# Antibody edits against a DUF1398 family protein

The surface covered by this antibody Fv had three parts: an extended loop with both hydrophobic and polar side chains, a short loop containing leucine and proline, and a helical face bearing two glutamates. The target was a DUF1398 family protein from Bacillaceae, possibly a single domain of it. All structures and outcomes described here were computed, and none was measured.

Target sequence: MLDELSQRGINEYEIEVATGQATYKGVYKEFKTDSQVNLVVSDNFNRKKVLAAIANISLPFLAFLQEIAEAGIVSYRVLIQEKKVLYLGARGEEIEEQLKI

Starting design: VH: EVQLQESGPSLVKPSQTLSLTCSVTGDSITNDIWSWIRKFPGNKLEYMGYIQYSGSAYYHPSLKSRISITRDTSKNQYYLQLNSVTTEDTATYYCASYSGRVWGAGTTVTVSS VL: DIVLTQSPATLSVTPGDSVSLSCRASQSIDELLHWYQQKSHESPRLLIKYTSYLMSGIPSRFSGSGSGTDFTLSINSVETEDFGMYFCQQTIGEPKTFGGGTKLEIK

Structure prediction before any mutation:
């Protein structure tokens, strides 16, 4: 998937966890998907739960969103060229994951 | 290991308020979202509501006029109040984590004259 | 409210039989469907999250499948410890709702 997005000129995307809305950004273009859900995001950040969600198994998109929503993540950004993900909590908490591709 | 335990009366009279406590051990209640769920005679489960760290709560629409979920972070407890009970509120009441991974043992409450 | 309809209401089997329990949603719930087991005098136990993701410590004879509105819990070679109530739950919509349950009992 990341290779396909890069070939289409997308260099990052951001997911709003509560809604599943994605914003895809390239050098000369940006587009947003529709809201899919309205998940409850925990108002307290839980680093251990986030690490557990990303370490264990590959979940389907909405299932992954529910897991990290319950961990207090409000959004995440995928930086395609850098192959990393930045997870953001409501009070500026941040976790970085280096993707292995 | 996180553990949940319900406590409160086993018998409540109609029109009174049902008050239950969930005691949480093994984690701070500020680290999760916490729920109340009940099981009626006949094995029907109803999700009553939940509470976040901030005190924000969600209530099942059918209960919204008479339910309250609160917490006390210093005691690591959260609470259910159900006002104006009737015999239809007779059930086993459970506290549980929002994810459904951890449940209390349950406490049976009978509403009877 | 999203209604979950479980069938059959009761399933009588002999240990060693393989069984399937149905849960149908009144509208699409994507993959946010979960399965619980409740034995007599116990609290509910989460077996499967997100349709097919087996919880730690649950035997591999349990599996789940489906998507959208039709979901199945399968038990391959039922053991005596498996008898009890089984409930599905959806978590995509508010209020969160449970199915009416299927009782798995010995024949």

Residues are numbered sequentially along each chain, not by an antibody numbering scheme. At the start, the heavy chain lay along target Val40 to Asn44 and formed salt bridges with target Lys49 and Glu67. The light chain covered target Val37 and much of Ser58 to Glu67. Each variant was built on the current lead, initially the starting design, and compared with it.

## Heavy-chain Ser99Thr

With Ser99Thr in CDR-H3, predicted affinity fell sharply. Serine had only grazed target Glu70, whereas threonine packed against it. Light-chain Tyr53 gained packing on target Ser58, but heavy-chain Gln52 lost its hydrogen bond to the target Val41 backbone and its packing on Ser42. The extra methyl group may have shifted the fit in this setting.

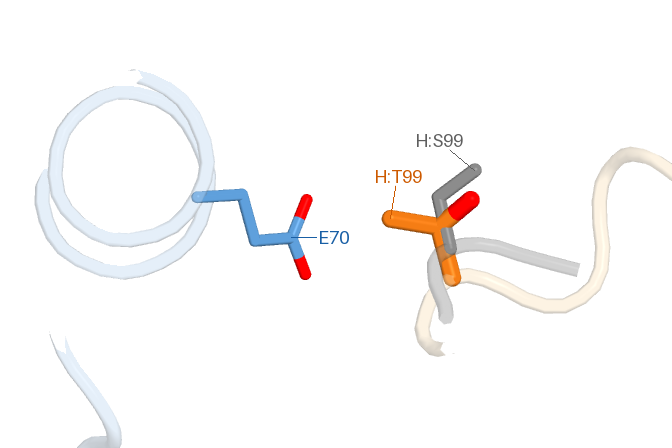
Heavy-chain Ser99Thr beside target Glu70, with the old side chain in gray, the new one in orange and the target in blue. Throughout, dashed lines are the polar contacts of just the one model drawn; a bond that most other predictions lack is treated as absent in the text.

## Light-chain Leu32Gly

Leu32Gly in CDR-L1 caused a large fall in predicted affinity. Leucine had rested on Ala63 of the target helix, and glycine made no lasting contact. The bond from heavy-chain Gln52 to target Val41 also disappeared. The leucine probably supplied hydrophobic bulk that helped seat the antibody.

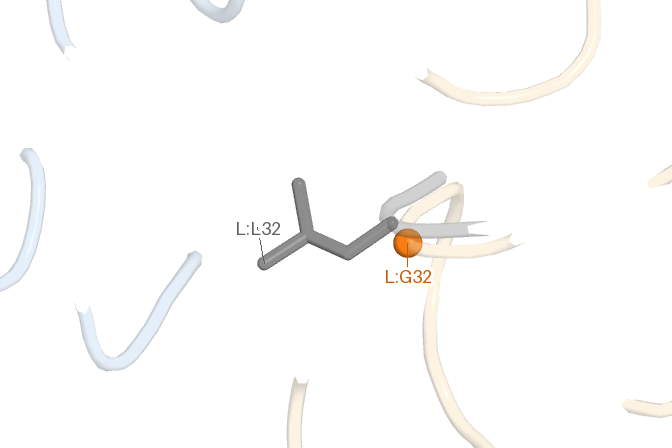
Light-chain Leu32Gly, with the old binder laid onto the new pose.

## Heavy-chain Thr30Ile/Ile33Tyr and light-chain Asp30Glu

These edits to CDR-H1 and CDR-L1 sent predicted affinity far down. The original residues had, respectively, made a backbone hydrogen bond to target Asn44, packed on Ser42 and packed on Leu62. The variant could not be placed reliably on the target, so its contacts were unknown. Crowding by the larger tyrosine was one possible cause.

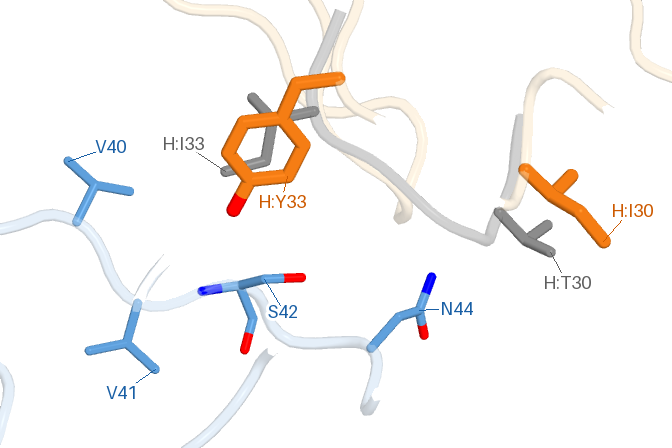
Heavy-chain Ile33Tyr and Thr30Ile with target Val40, Val41, Ser42 and Asn44.

## Heavy-chain Tyr98His/Ser99Arg/Arg101Tyr

Predicted affinity fell steeply after these three CDR-H3 edits. His98 hydrogen-bonded to target Glu70 but gave up the tyrosine's packing on Val40. Arg99 formed salt bridges with target Glu67 and Glu70, yet also approached the positively charged target Lys49. Tyr101 lost the arginine's salt bridge to Glu67, and heavy-chain Gln52 again released target Val41. The new polar contacts apparently could not offset the repulsion and losses.

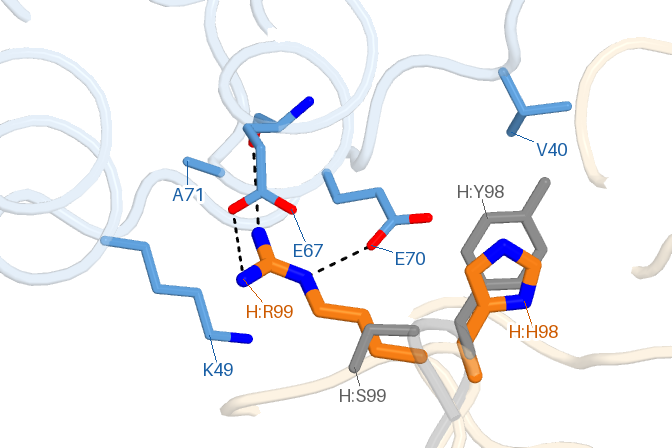
Heavy-chain Ser99Arg and Tyr98His with target Val40, Lys49, Glu67, Glu70 and Ala71.

## Light-chain Glu94Lys

With Glu94Lys in CDR-L3, predicted affinity rose, and the variant became the current lead. Glutamate had brushed target Val40, and lysine brushed Asn38 and Val40, which explained little. Elsewhere, light-chain Lys49 gained a salt bridge to target Glu67. Reversing the charge may have suited a site with several acidic side chains.

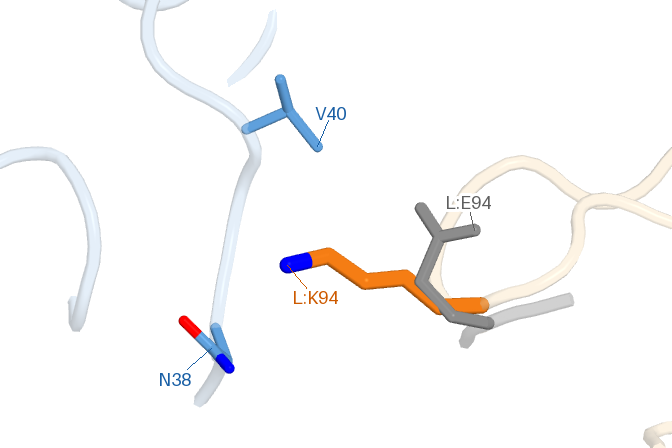
Light-chain Glu94Lys near target Asn38 and Val40.

## Light-chain Ile92Leu

Ile92Leu, also in CDR-L3, left predicted affinity about level and was not kept. Both isomers packed on target Val37, suggesting that this hydrophobic contact tolerated either branching pattern.

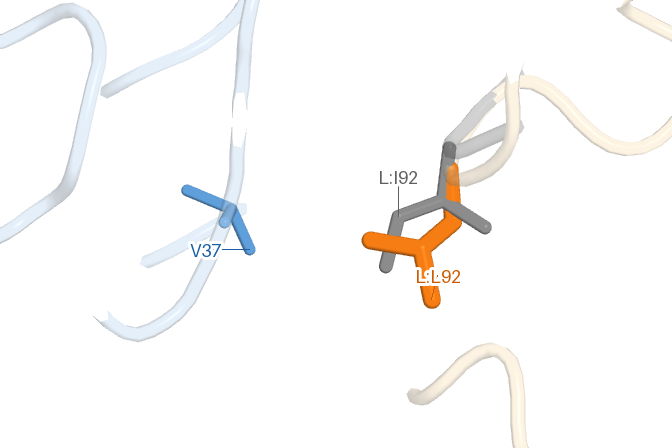
Light-chain Ile92Leu beside target Val37.

## Light-chain Glu31Gln/Tyr53Phe/Lys96Arg

These edits, one in each light-chain CDR, brought a rise in predicted affinity, and all three joined Lys94 in the current lead. Gln31 kept the packing on target Pro60 while shedding a negative charge. Phe53 lost the tyrosine's hydrogen bond to the target Ser58 backbone but packed across Ser58, Leu59 and Pro60. Arg96 formed a salt bridge with target Glu70, where lysine had made no steady contact. Heavy-chain Tyr53 also gained packing on target Asp43.

The far-reaching guanidinium group of arginine suited a carboxylate partner, but no edit could be credited alone.

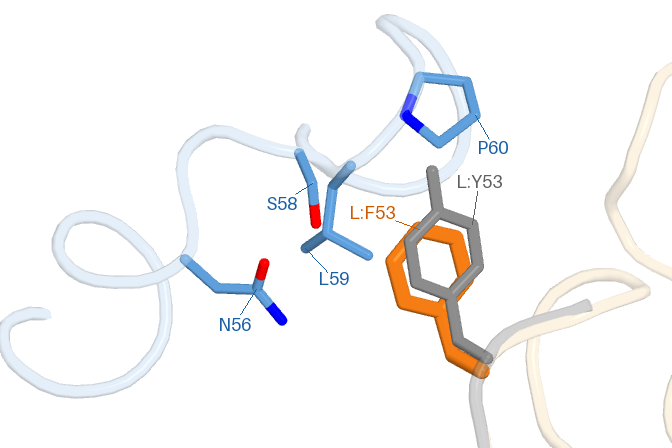
Light-chain Tyr53Phe with target Asn56, Ser58, Leu59 and Pro60.

## Heavy-chain Tyr98Leu and light-chain Asp30Asn/Pro95Ile

Predicted affinity hardly moved with this set, so the current lead stayed. Heavy-chain Leu98 preserved the packing on target Val40 and Glu70, suggesting that an aromatic ring was not essential. Light-chain Asn30 still lay against target Leu62, and position 95 in CDR-L3 remained out of contact.

Heavy-chain Gln52 gained packing on target Ser42 and light-chain Ile92 a backbone hydrogen bond with Asn38, while light-chain Leu32 lost its packing on Ala63.

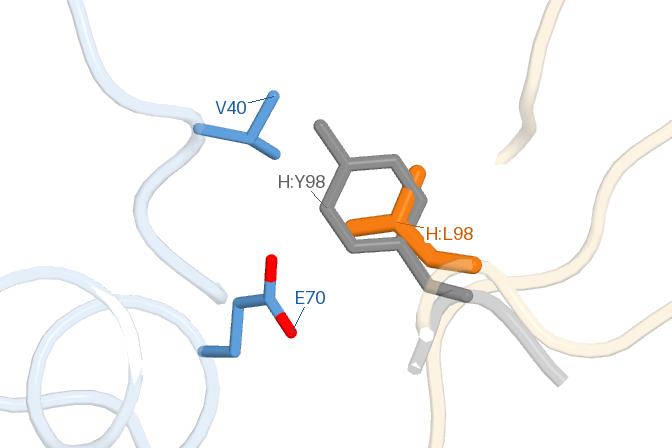
Heavy-chain Tyr98Leu with target Val40 and Glu70.

## Heavy-chain Ile29Val/Ile33Val and light-chain Asp30Asn

This combination produced a large fall in predicted affinity. The edited residues kept their roles: heavy-chain position 29 stayed off the target, Val33 packed on target Ser42, and light-chain Asn30 on Leu62. However, heavy-chain Gln52 lost its bond to target Val41, and light-chain Thr91 its backbone bond to Gln66. Since Asn30 had been tolerated in the preceding variant, the two shortened CDR-H1 side chains were the likelier cause.

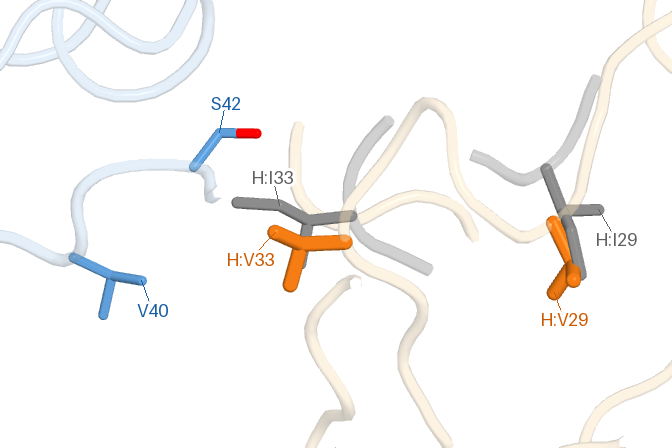
Heavy-chain Ile33Val and Ile29Val with target Val40 and Ser42.

## Heavy-chain Asp32Asn/Tyr53Gly/Tyr98Leu

One edit in each heavy-chain CDR left predicted affinity essentially unchanged, and none was retained. Asn32 gave up the salt bridge to target Lys49, Gly53 lost the tyrosine's contacts with Asp43 and Asn44, and Leu98 still packed on Val40 and Glu70.

Heavy-chain Asn31 took over from Thr30 in making a backbone bond to target Asn44. Heavy-chain Ser54 lost its backbone bond to target Asp43, while Gln52 gained packing on Ser42. Neither the salt bridge nor the Tyr53 ring seemed indispensable here.

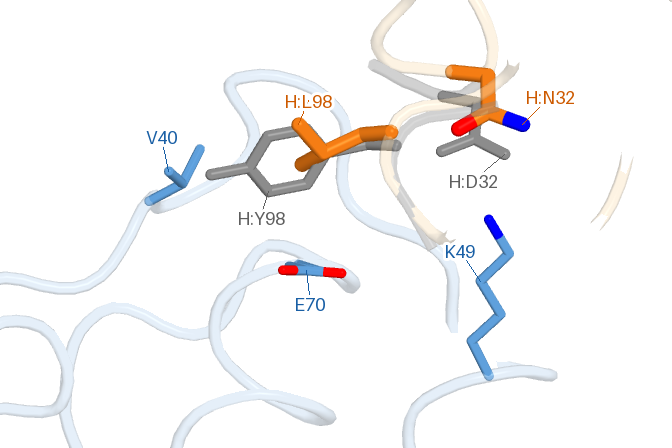
Heavy-chain Tyr98Leu and Asp32Asn with target Val40, Lys49 and Glu70.

## Heavy-chain Tyr53Gly/Ser99Thr and light-chain Ile29Val

Predicted affinity held steady with these edits, leaving the current lead in place. Heavy-chain Gly53 again lost contact with target Asp43 and Asn44. Heavy-chain Ser54 traded its backbone bond to Asp43 for packing, and Gln52 packed on target Ser42. Light-chain position 29 remained off the target.

This time heavy-chain Thr99 only skimmed target Glu70, and the Gln52 bond to Val41 survived. The cost of threonine thus appeared to depend on its surroundings.

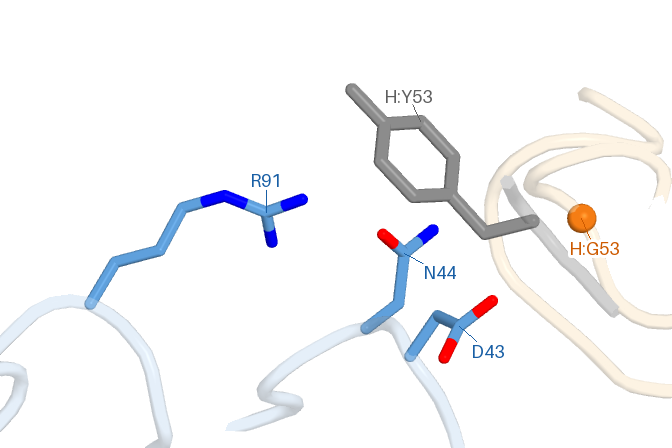
Heavy-chain Tyr53Gly with target Asp43, Asn44 and Arg91.

## Heavy-chain Tyr53Gly and light-chain Thr51Ala/Phe53Tyr

These edits in CDR-H2 and CDR-L2 gave no appreciable change in predicted affinity and were dropped. Heavy-chain Gly53 brought the same contact changes as in the preceding variant, and light-chain position 51 had no steady partner before or after. The restored light-chain Tyr53 left target Ser58, Leu59 and Pro60 and merely grazed Asn56. This cast doubt on whether phenylalanine had driven the earlier gain.

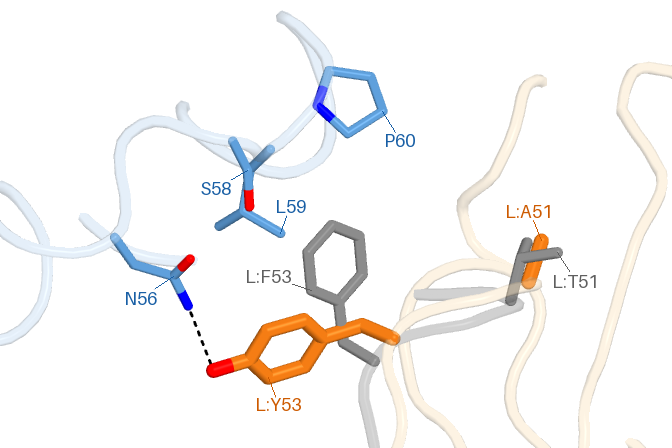
Light-chain Phe53Tyr and Thr51Ala with target Asn56, Ser58, Leu59 and Pro60.

## Heavy-chain Asp32Tyr/Ile33Val and light-chain Asp30Lys

After these edits to CDR-H1 and CDR-L1, predicted affinity fell a long way. The original residues had, respectively, paired with target Lys49 and packed on Ser42 and Leu62. No trustworthy binding arrangement emerged to explain the result. Every variant altering heavy-chain Ile33 had fared badly, though always with other edits present.

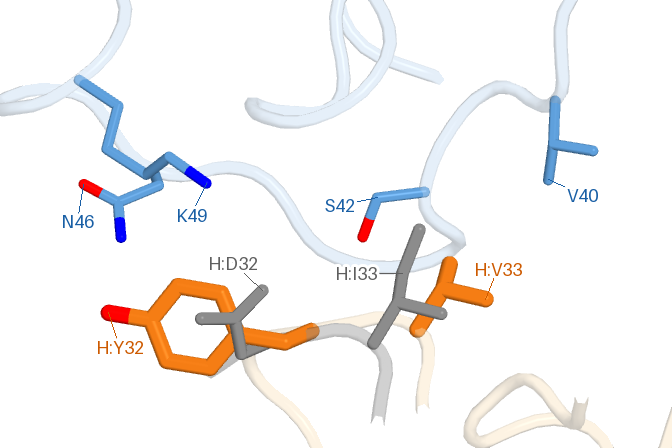
Heavy-chain Ile33Val and Asp32Tyr with target Val40, Ser42, Asn46 and Lys49.

## Heavy-chain Ser99Trp and light-chain Asp30Asn/Thr91Arg

A steep fall in predicted affinity followed this trio. Heavy-chain Trp99 pressed on target Ala69 and Glu70, while light-chain Asn30 nearly lost touch with Leu62. Light-chain Arg91 in CDR-L3 kept the backbone hydrogen bond to target Gln66 but lost the one from threonine's side chain.

In the heavy chain, Thr30 released target Asn44, Asp32 released Lys49, and Ile33 slid from Ser42 to Val40. Heavy-chain Tyr53 gained packing on target Ser42 and Arg101 a salt bridge to Glu70. The two bulky replacements may have pushed the antibody out of register.

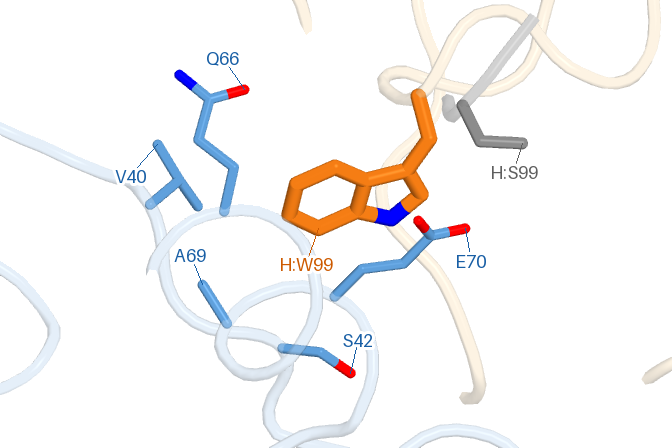
Heavy-chain Ser99Trp with target Val40, Ser42, Gln66, Ala69 and Glu70.

## Light-chain Ile29Val

On its own, Ile29Val in CDR-L1 made little difference to predicted affinity and was not adopted. Neither residue held a contact with the target, and the loop apparently tolerated one carbon fewer.

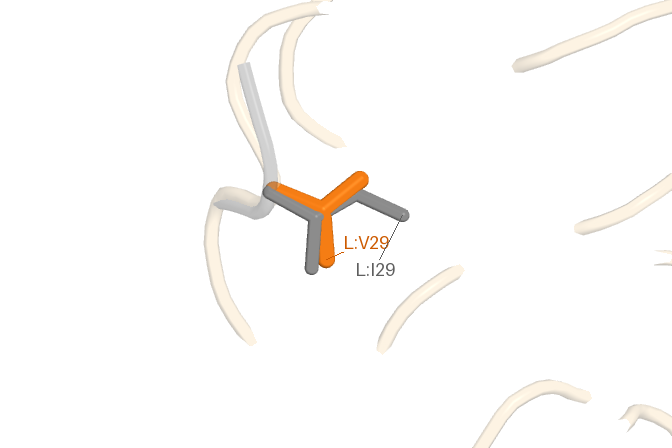
Light-chain Ile29Val, with no target residue close enough to be drawn.

## Heavy-chain Thr30Leu/Ser99Lys and light-chain Asp30Met

Predicted affinity fell heavily with these edits. Heavy-chain Leu30 kept the backbone bond to target Asn44, and light-chain Met30 the packing on Leu62. Heavy-chain Lys99 gained a salt bridge to target Glu67 and packed on Glu70, but Gln52 lost Val41 once more. Each variant in which position 99 packed on Glu70 had fared poorly, suggesting limited room despite the attractive charge.

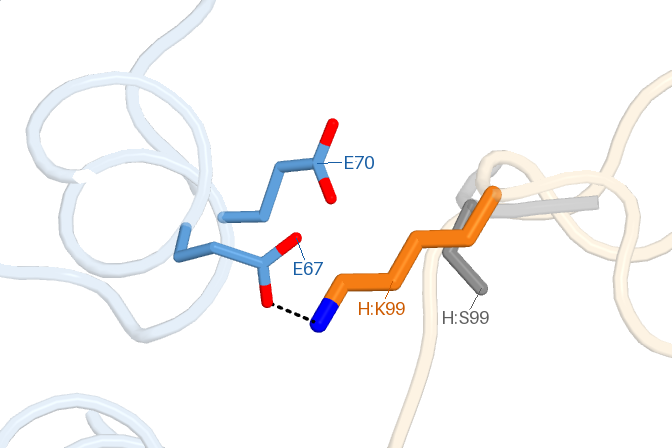
Heavy-chain Ser99Lys with target Glu67 and Glu70.

## Heavy-chain Gln52Glu

Gln52Glu in CDR-H2 led to a large fall in predicted affinity. Glutamine had hydrogen-bonded to the backbone of target Val41 and Asp43 and packed on Asp43. Glutamate lost these contacts and placed a negative charge beside Asp43. Since the two side chains are similar in shape, the missing amide donor and the repulsion were the likely causes.

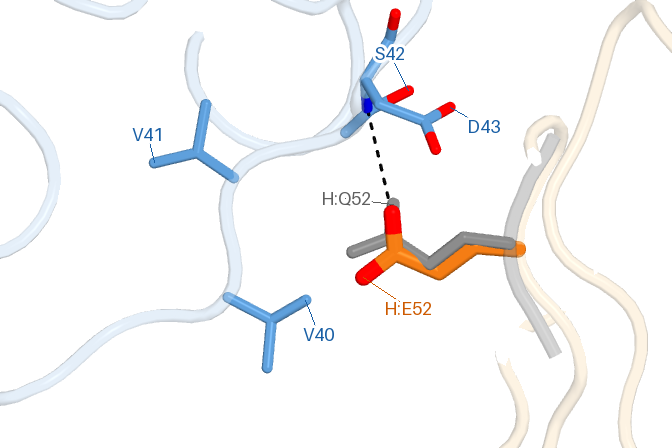
Heavy-chain Gln52Glu with target Val40, Val41, Ser42 and Asp43.

## The resulting design

The best design carried light-chain Glu31Gln/Tyr53Phe/Glu94Lys/Lys96Arg and the original heavy chain. Its predicted affinity was far above that of the start, and its interface was modelled with confidence.

Final design: VH: EVQLQESGPSLVKPSQTLSLTCSVTGDSITNDIWSWIRKFPGNKLEYMGYIQYSGSAYYHPSLKSRISITRDTSKNQYYLQLNSVTTEDTATYYCASYSGRVWGAGTTVTVSS VL: DIVLTQSPATLSVTPGDSVSLSCRASQSIDQLLHWYQQKSHESPRLLIKYTSFLMSGIPSRFSGSGSGTDFTLSINSVETEDFGMYFCQQTIGKPRTFGGGTKLEIK

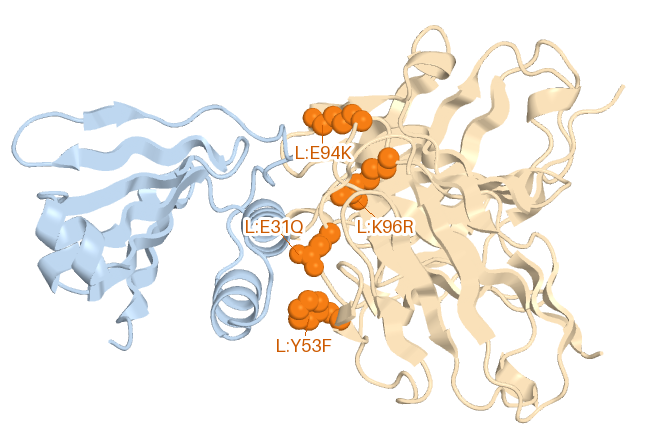
The whole final complex, with the target in pale blue, the binder in pale orange and the side chains that differ from the start as orange spheres.

## What the predictions favor

Along the target's extended loop, the predictions favored a neutral amide at heavy-chain 52 bonding to the backbone of Val41 and Asp43. Loss of the Val41 bond accompanied most of the large falls. Isoleucine was the safest choice at heavy-chain 33, against target Ser42. Tyrosine or leucine served at heavy-chain 98 against target Val40, and isoleucine or leucine at light-chain 92 against Val37.

On the helix, the favored arrangement placed light-chain Leu32 on target Ala63 and a small hydrogen-bonding residue, light-chain Thr91, at Gln66. Light-chain Tyr50, never edited, also covered this face. Heavy-chain Arg101 and light-chain Arg96 paired with target Glu67 and Glu70, and both improvements made the light chain more positive.

The predictions argued against an acid at heavy-chain 52, glycine at light-chain 32, and long or bulky side chains at heavy-chain 99, even ones able to form a salt bridge.